The target was the adaptor protein ClpS core domain-containing protein from Marinilabiliales.

Target sequence: MFGSRDIRTDKEESDVISDLLNRKTLMLINDDFHTFDFVVDALVDVCEHEPDQAEQCAYITHYKGKCDVKKGKMSTIKPMRDRLAEKGLKVNIV

Starting antibody Fv, numbered sequentially along its heavy (H:) and light (L:) chains: VH: QVQLVQSGAEVKKPGASVKVSCKGSGYTFKYSYIHWVRQAPGQRLEWIGEIFPLYATPRYNQKFKGRVTLTVDISASTAYMELSSLRSEDTAVYYCARSLTGGGPLDIWGQGTLVTVSS VL: DVVMTQSPLSLPVTPGEPASISCRSSQSLLASNGNTRLNWYLQKPGQSPQLLIYGVSNRYSGVPDRFSGSGSGTDFTLKISRVEAEDVGVYYCMQSVEVPFTFGQGTKVEIK

A model of the two together, with the target as the first chain:
């Protein structure tokens, strides 16, 4: 079976490259109203962050004004954005 | 009930140091900023600095450069302000206050600690 | 540093009279997140400061609706529609957009 490449393997690589080229970033933007607890809980619940990750993102959002909280294709990111926005958080997809 | 309770009044000589404590209760201490603000007799409020307890990361008013140190003990839910090389013009009431958000208001204040610096 | 300038510095009032306090900043208080970081505090005689208004116009929990805030950019106003005896004290505006955070000189409201 020398030198054969599975046609599925080539297609999977093309899909991976296409997904990387189409990756979206969910950005949390600092606001002056929601508590740190609230933001941490929202990131754990909506973005499936571990507690330490949520804490770091909440802190970076305060300190830098914004933080990347999730990356993925639009079909994954948009529902997360909508759920965070429903909670009143300021979020963007970029 | 959310509270900030400060240590008692201090009388110090010029050149000494003072360390004021601020104990928080009724909220998640590590997730709220503790600010320090002073007020000399008859003067406006003056911001000294802030600290975020989770990471113990302070920011300072450069006016106090090298003389002020902010620390926390999360296990005791207590913040500390140490002011060194005291001068008579450091006589003031020192307040701690909390903010729940970055750039947010100081929503809960301690009762104040009078520090008197006199010869 | 951002300079905060209040006027008047002394405001004697009759109970039931409206009161208006102006605060002007040396630069815009608009933060990059679109919020304007201007807050109002009252320090009653012998007490710690207490939060009245945050983000220009939002009343803090438990603050009576006779207190209102307005303004934008560099010009802000605190109004008391009908001053009560319990409203006496010194009113401070504060900016939290740039370190060091700074307060106005205070406006002493007192009964005449």
């Amino acid at each position: 079976m020398f030198g054969s490449r599975d046609i599925r393997t080539d297609k999977e690589e093309s899909d991976v490259i296409s997904d990387l080229l189409n990756r979206k970033t969910l950005m949390l933007i600092n606001d002056d109203f929601h508590t740190f607890d609230f933001v941490v809980d929202a990131l754990v619940d909506v973005c499936e962050h571990e507690p330490d990750q949520a804490e770091q993102c909440a802190y970076i959002t305060h300190y830098k004004g914004k933080c990347d909280v999730k990356k993925g294709k639009m079909s994954t990111i948009k529902p997360m954005r909508d759920r965070l926005a429903e909670k009143g958080l300021k979020v963007n997809i970029v | 009930q959310v509270q900030l309770v400060q240590s008692g009044a201090e009388v110090k000589k010029p050149g000494a140091s003072v360390k004021v404590s601020c104990k928080g209760s009724g909220y998640t201490f590590k997730y709220s900023y503790i600010h320090w603000v002073r007020q000399a007799p008859g003067q406006r409020l003056e911001w000294i600095g802030e600290i975020f307890p989770l990471y113990a990361t302070p920011r300072y008013n450069q006016k106090f450069k090298g003389r002020v140190t902010l620390t926390v003990d999360i296990s005791a839910s207590t913040a500390y302000m140490e002011l060194s090389s005291l001068r008579s013009e450091d006589t003031a009431v020192y307040y701690c206050a909390r903010s729940l958000t970055g750039g947010g208001p100081l929503d809960i204040w301690g009762q104040g600690t009078l520090v008197t610096v006199s010869s | 540093d951002v300079v905060m300038t209040q006027s008047p510095l002394s405001l004697p009032v009759t109970p039931g009279e409206p009161a208006s306090i102006s605060c002007r900043s040396s630069q815009s208080l608009l933060a990059s997140n679109g919020n304007t970081r201007l807050n109002w505090y009252l320090q009653k005689p012998g007490q710690s400061p207490q939060l009245l208004i945050y983000g220009v116009s939002n009343r803090y929990s438990g603050v009576p609706d006779r207190f209102s805030g307005s303004g934008s950019g560099t010009d802000f106003t605190l109004k008391i529609s009908r001053v009560e005896a319990e409203d006496v004290g010194v009113y401070y505006c504060m900016q939290s957009v740039e370190v060091p955070f700074t307060f106005g000189q205070g406006t002493k409201v007192e009964i005449k």

All structures and outcomes described here were predicted by a model, and none was measured in an experiment.

## Variant 1: H:G102M

The substitution H:G102M, in CDR-H3, gave a predicted gain over the starting design. Glycine had offered only a hydrogen bond from its backbone to target H62, whereas methionine lay against target H62 and Y63. A long, flexible, nonpolar side chain probably suited the rings on this helix. The variant became the working design.

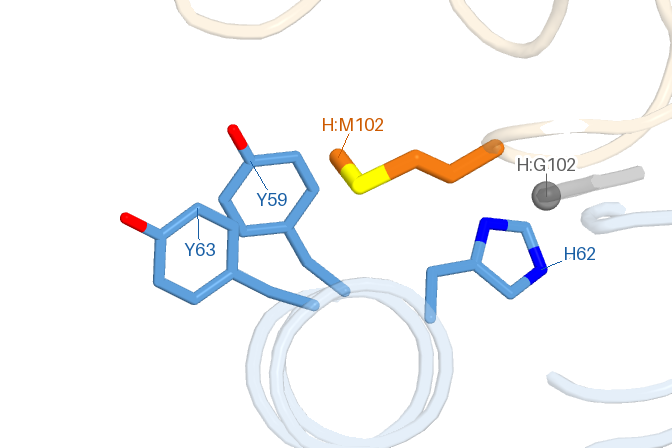
H:G102M beside target Y59, H62 and Y63, with the old side chain in gray, the new one in orange and target residues in blue. Only one of the repeated predictions is pictured each time, with dashes for its possible hydrogen bonds; the text goes by what most predictions agree on, which may be fewer bonds.

## Variant 2: H:F52L

With H:F52L in CDR-H2, predicted binding was weaker than for the working design. Phenylalanine had spanned target F36 and Y59, but leucine reached only Y59, and H:T57 lost its hydrogen bond to that tyrosine. The smaller side chain seemed to give up contact with this aromatic patch without anything filling in. Phenylalanine stayed.

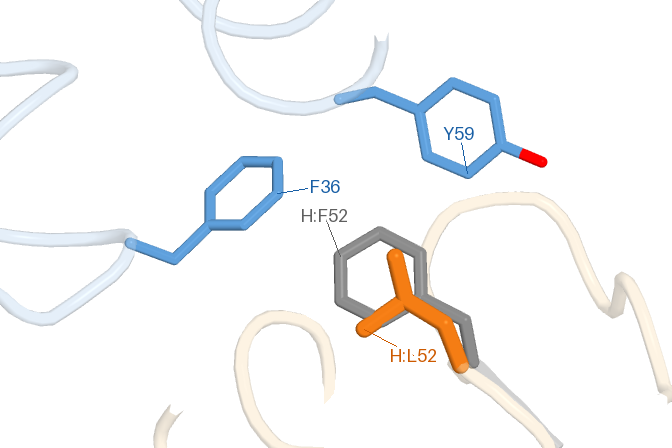
H:F52L with target F36 and Y59.

## Variant 3: H:Y33I

H:Y33I, in CDR-H1, left predicted binding about the same. Tyrosine had both hydrogen-bonded to target H62 and rested against it, while isoleucine made no lasting contact. Elsewhere, H:F52 reached target Y63 and L:N35 formed a hydrogen bond to the backbone of target D31, which may have offset the loss. The substitution was not adopted.

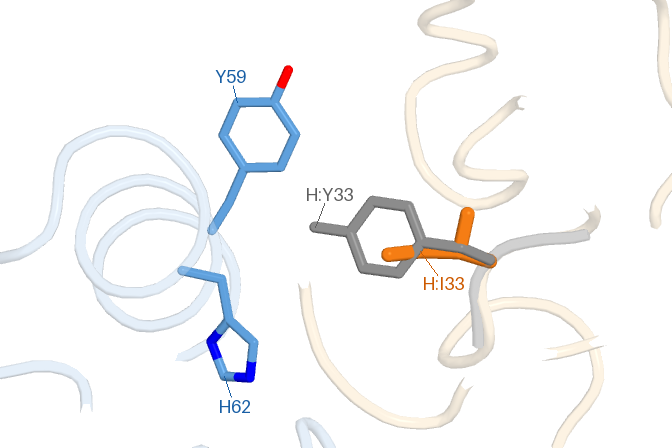
H:Y33I near target Y59 and H62.

## Variant 4: L:N58Y

The predicted effect of L:N58Y, in CDR-L2, was roughly neutral. Asparagine had only grazed target F33, and tyrosine settled against it. Aromatic rings often pair well, but this pairing on a target loop apparently added little. The working design was unchanged.

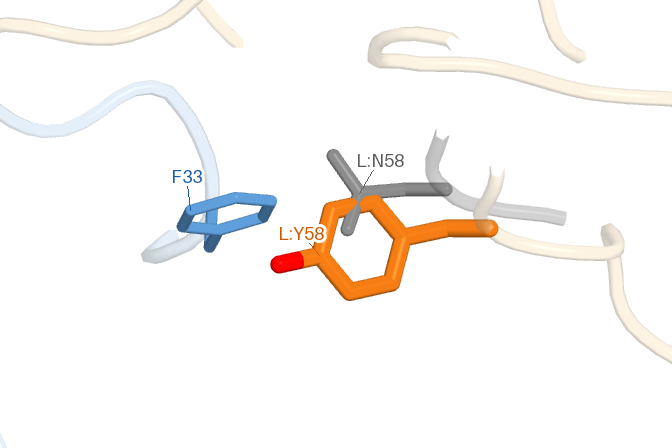
L:N58Y next to target F33.

## Variant 5: L:N33H

L:N33H, in CDR-L1, made no appreciable difference to predicted binding. Asparagine's faint contacts with target N30, D32 and K90 gave way to a histidine ring resting on N30. Firmer contact with that residue did not seem enough to matter, and the variant was set aside.

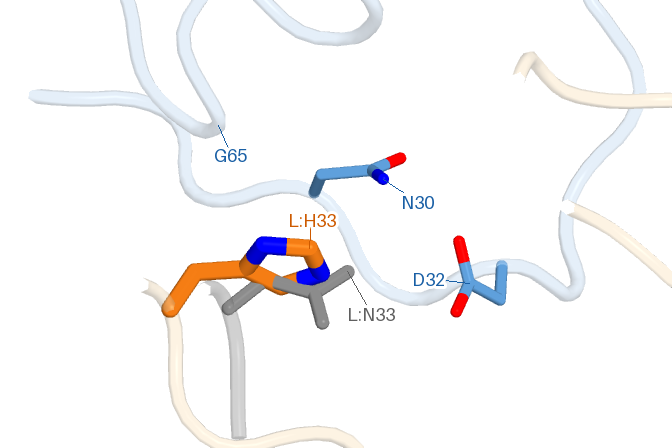
L:N33H with target N30, D32 and G65.

## Variant 6: H:T28Y + H:K30N + H:M102V

Combining H:T28Y + H:K30N + H:M102V across CDR-H1 and CDR-H3 produced a predicted loss. H:T28 had hydrogen-bonded to target D37 and H:K30 had formed a salt bridge with target E55, but neither replacement held on to the target. Valine preserved the packing against target H62 and Y63. In the light chain, L:N35 gained a hydrogen bond to the backbone of target D31, while L:Y54 left target F33.

Depriving the acidic residues of their partners was a plausible cause, although the substitutions were not tested separately. None was kept.

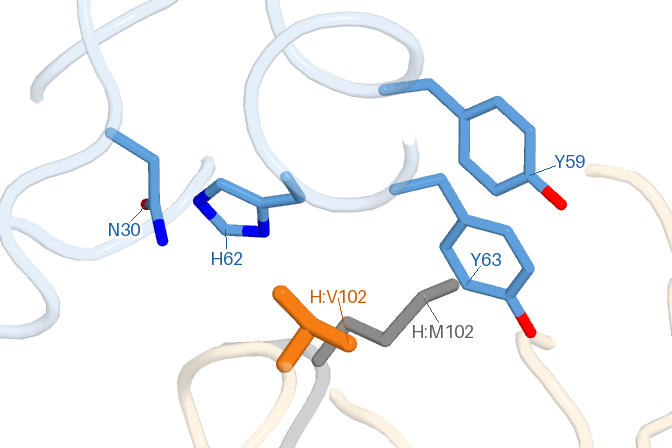
H:M102V among target N30, Y59, H62 and Y63.

## Variant 7: H:Y31F + H:Y55E + L:N33R

The variant H:Y31F + H:Y55E + L:N33R was far less likely to bind, by the model. Beforehand, H:Y31 in CDR-H1 had lain against target F36, D37 and E55 and hydrogen-bonded to E55. H:Y55 in CDR-H2 had covered target Y59, and L:N33 in CDR-L1 had brushed target N30, D32 and K90.

The variant could not be placed reliably on the target, so its new contacts were unknown. Removing the hydroxyl of H:Y31 or putting a charge beside the ring of target Y59 could have hurt, but no single substitution could be blamed. All were dropped.

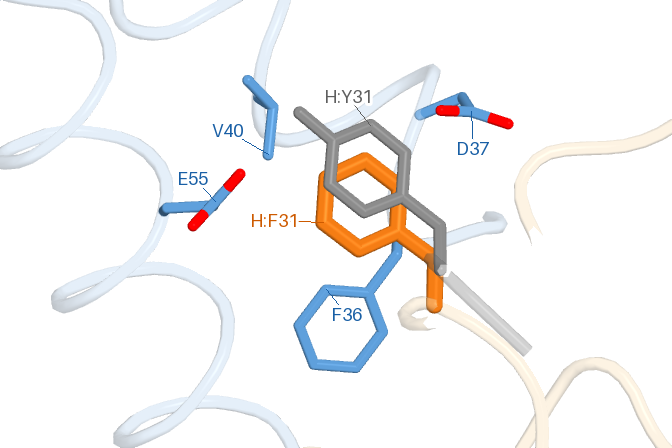
H:Y31F with target F36, D37, V40 and E55.

## Variant 8: L:N35R

L:N35R, in CDR-L1, caused a large predicted loss. Asparagine had touched target D32 and hydrogen-bonded to it. Arginine stayed in contact but formed neither that bond nor a salt bridge, despite its opposite charge. H:T101 also lost its packing against target D32, as did L:Y54 against target F33. The longer side chain may have crowded a loop that L:R37 had engaged from the start. Asparagine was retained.

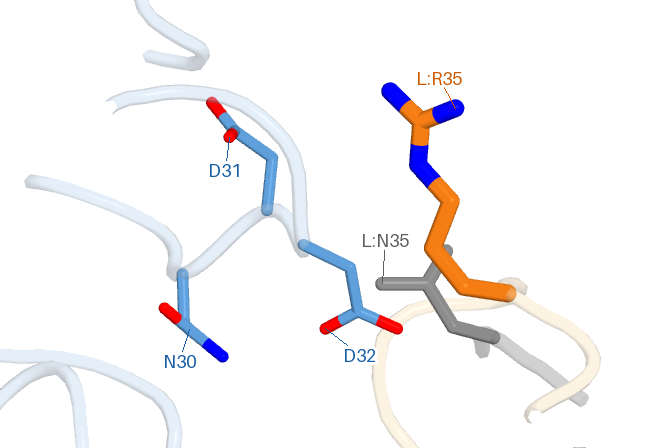
L:N35R beside target N30, D31 and D32.

## Variant 9: H:S99M + L:N33H

The modelled interface improved with H:S99M + L:N33H. In CDR-H3, methionine reached target H62 where serine had made no steady contact. In CDR-L1, histidine packed against target N30 and D32, hydrogen-bonded to D32, and bonded through its backbone to target K90. Around them, H:Y31 gained target V40, and H:T101 shifted its packing from target D32 to F33 and H34. H:Y33 lost its hydrogen bond to target H62, and H:L100 drew back from target T35.

Because L:N33H alone had been neutral in the same background, the gain probably needed the methionine, by itself or together with the histidine. Both entered the working design.

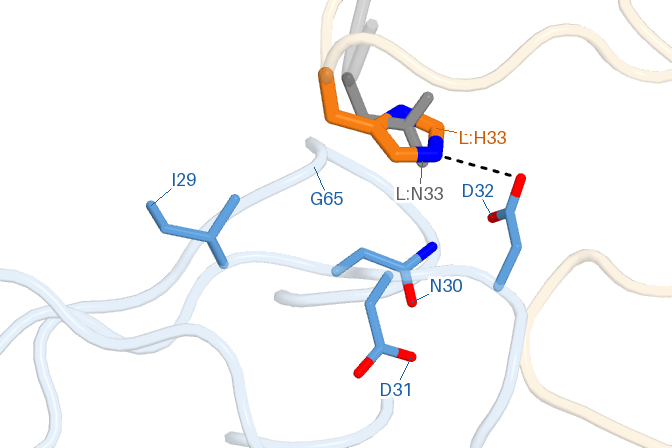
L:N33H among target I29, N30, D31, D32 and G65.

## Variant 10: H:T101I

The predicted effect of H:T101I, in CDR-H3, was negative. Threonine had hydrogen-bonded to the backbone of target D32 while touching F33 and H34. Isoleucine, which has no hydroxyl, simply packed against D32 and F33. Although L:H33 gained target D31, H:Y31 lost target V40, and H:M102 lost both its backbone hydrogen bond to target N30 and its contact with V39. In this setting, threonine's bond seemed to help position the whole loop, and it stayed in the working design.

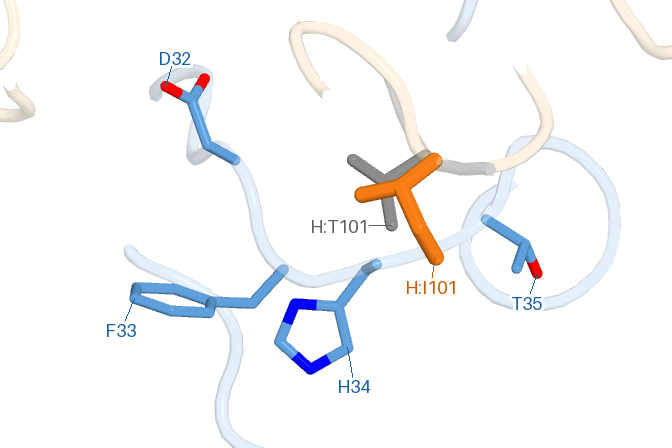
H:T101I with target D32, F33, H34 and T35.

## Variant 11: H:L54F + H:G104E

Predicted binding was much weaker after H:L54F + H:G104E. In CDR-H2, phenylalanine leaned on target E55 just as leucine had, and in CDR-H3 neither glycine nor glutamate made steady contact. The contacts therefore did not explain the result. Glycine allows backbone shapes that other residues resist, so loop strain was one untested possibility. The pair was discarded.

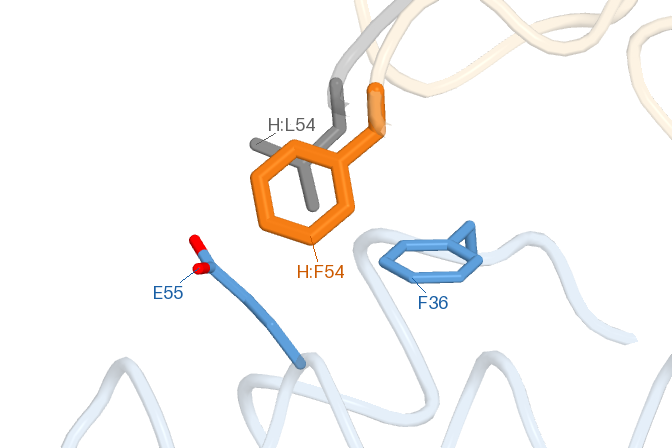
H:L54F near target F36 and E55.

## Variant 12: H:Y33I

H:Y33I, now made in the design carrying H:S99M + L:N33H, yielded a predicted gain. Isoleucine kept this CDR-H1 position against target H62. Meanwhile, target Y63 acquired a hydrogen bond from H:E50 and packing from H:F52 and H:R59, although H:M102 lost target A58.

The same substitution had been neutral in variant 3, when tyrosine still had a hydrogen bond to lose. With that bond already gone, the smaller side chain may have cost little while letting its neighbours close around target Y63. It joined the working design.

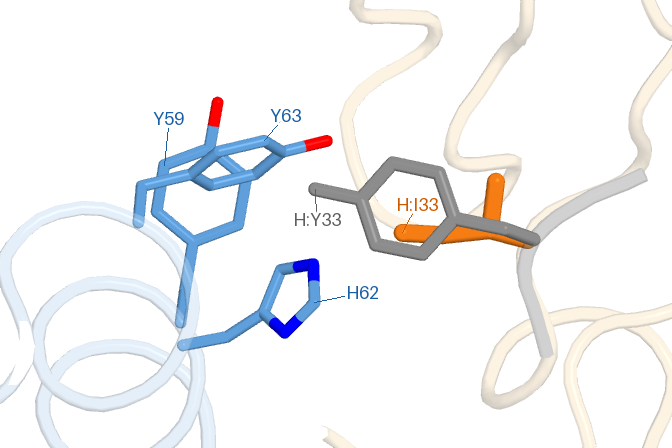
H:Y33I beside target Y59, H62 and Y63.

## Variant 13: H:P105H

With H:P105H in CDR-H3, the modelled interface deteriorated. Proline had made no steady contact, and histidine only skimmed target D32. Along the loop, H:L100 regained target T35, but H:M99 lost target H62 and H:M102 lost T35. Proline's rigid ring had probably helped hold the methionines in place, an example of how a residue can matter without touching the target. Proline remained.

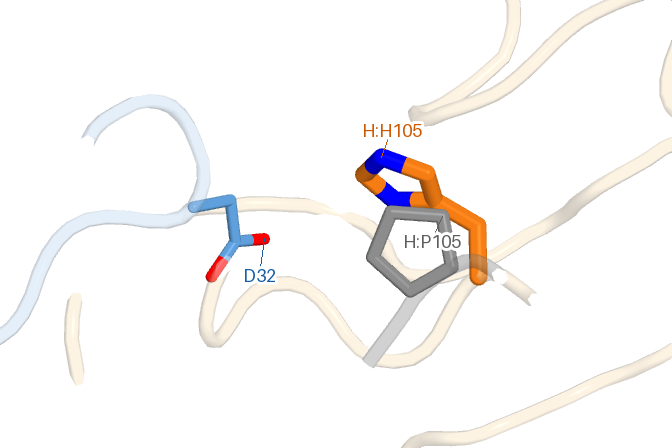
H:P105H with target D32.

## Variant 14: H:F52R

H:F52R, in CDR-H2, had a strongly negative predicted effect. Phenylalanine had nestled among target F36, Y59 and Y63. Arginine kept Y59 and added a salt bridge to target E55 and a hydrogen bond to Q56. H:I33 also gained target F36 and Y59, and H:L54 gained target D52.

However, H:K30 lost its own salt bridge to E55, H:T28 its hydrogen bond to target D37, and H:Y31 its contact with F36. Arginine seemed to displace an existing charge partner while bringing a charge into an aromatic patch. The working design stood.

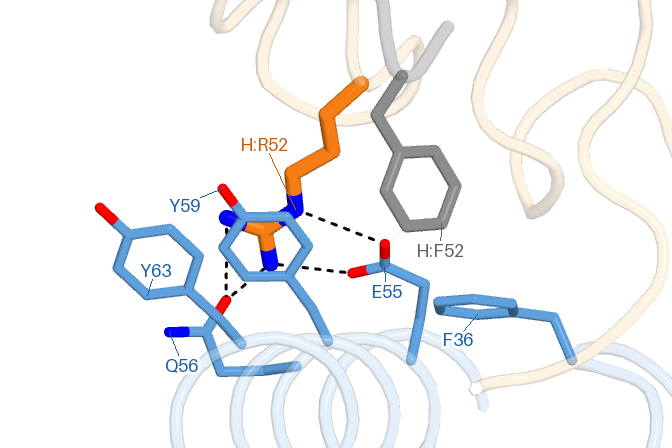
H:F52R among target F36, E55, Q56, Y59 and Y63.

## Variant 15: H:F52P + H:L100I + H:T101I

Predicted binding was stronger with H:F52P + H:L100I + H:T101I. In CDR-H2, proline kept target Y59 but gave up F36 and Y63. In CDR-H3, H:I100 packed against target T35, which leucine had only grazed, and formed a backbone-to-backbone hydrogen bond with F36. H:I101 retained target F33 but lost H34 and the bond to the D32 backbone.

Elsewhere, the backbones of H:K30 and H:S32 hydrogen-bonded to target Y59. H:I33 took up target F36 as H:Y31 and H:L54 left it, and H:T28 lost its bond to target D37.

H:T101I and other replacements of H:F52 had been predicted losses on their own. Here the new backbone bonds and the repacking of target F36 may have compensated, although no single substitution could be credited. All three were kept.

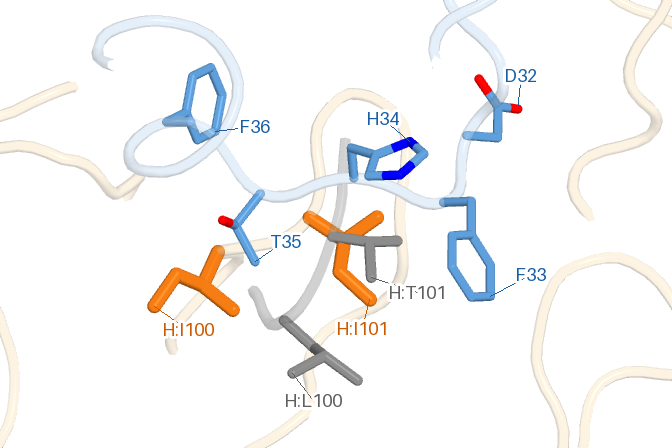
H:T101I and H:L100I with target D32, F33, H34, T35 and F36.

## The final design

Variant 15 was the best design overall and, by the model, far more likely to bind than the starting antibody. It carried H:Y33I + H:F52P + H:S99M + H:L100I + H:T101I + H:G102M + L:N33H, and its interface was predicted with confidence.

Final sequence: VH: QVQLVQSGAEVKKPGASVKVSCKGSGYTFKYSIIHWVRQAPGQRLEWIGEIPPLYATPRYNQKFKGRVTLTVDISASTAYMELSSLRSEDTAVYYCARMIIMGGPLDIWGQGTLVTVSS VL: DVVMTQSPLSLPVTPGEPASISCRSSQSLLASHGNTRLNWYLQKPGQSPQLLIYGVSNRYSGVPDRFSGSGSGTDFTLKISRVEAEDVGVYYCMQSVEVPFTFGQGTKVEIK

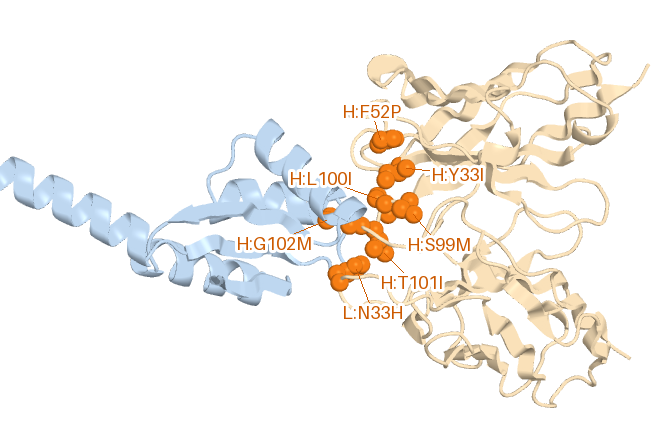
The whole final complex, with the target in pale blue, the binder in pale orange and side chains that differ from the start as orange spheres.

## What this target wants from a binder

The predictions favored nonpolar side chains against the target helices bearing F36, Y59 and H62. H:M102 was central, touching target T35, F36, V39, A58, T61 and H62, with H:I33 and H:I100 packing alongside it and H:I101 on target F33. H:P52, H:L54 and H:Y55 covered target Y59, while H:E50 and H:R59 engaged target Y63. Backbone hydrogen bonds tied CDR-H3 to target N30, H34, F36 and H62, and CDR-H1 to target Y59.

At the acidic sites, the model favored well-placed polar or positive partners: H:K30 and H:Y31 for target E55, and L:H33, a compact L:N35 and L:R37 for target D32.

It disfavored extra arginines at H:52 or L:35, replacement of H:P105, and the combinations that removed partners of target E55 or introduced glutamate at H:55 or H:104. Isoleucine at H:33 or H:101, and giving up the ring at H:52, were favored only in the company of other substitutions, so such changes are best judged together with their neighbours.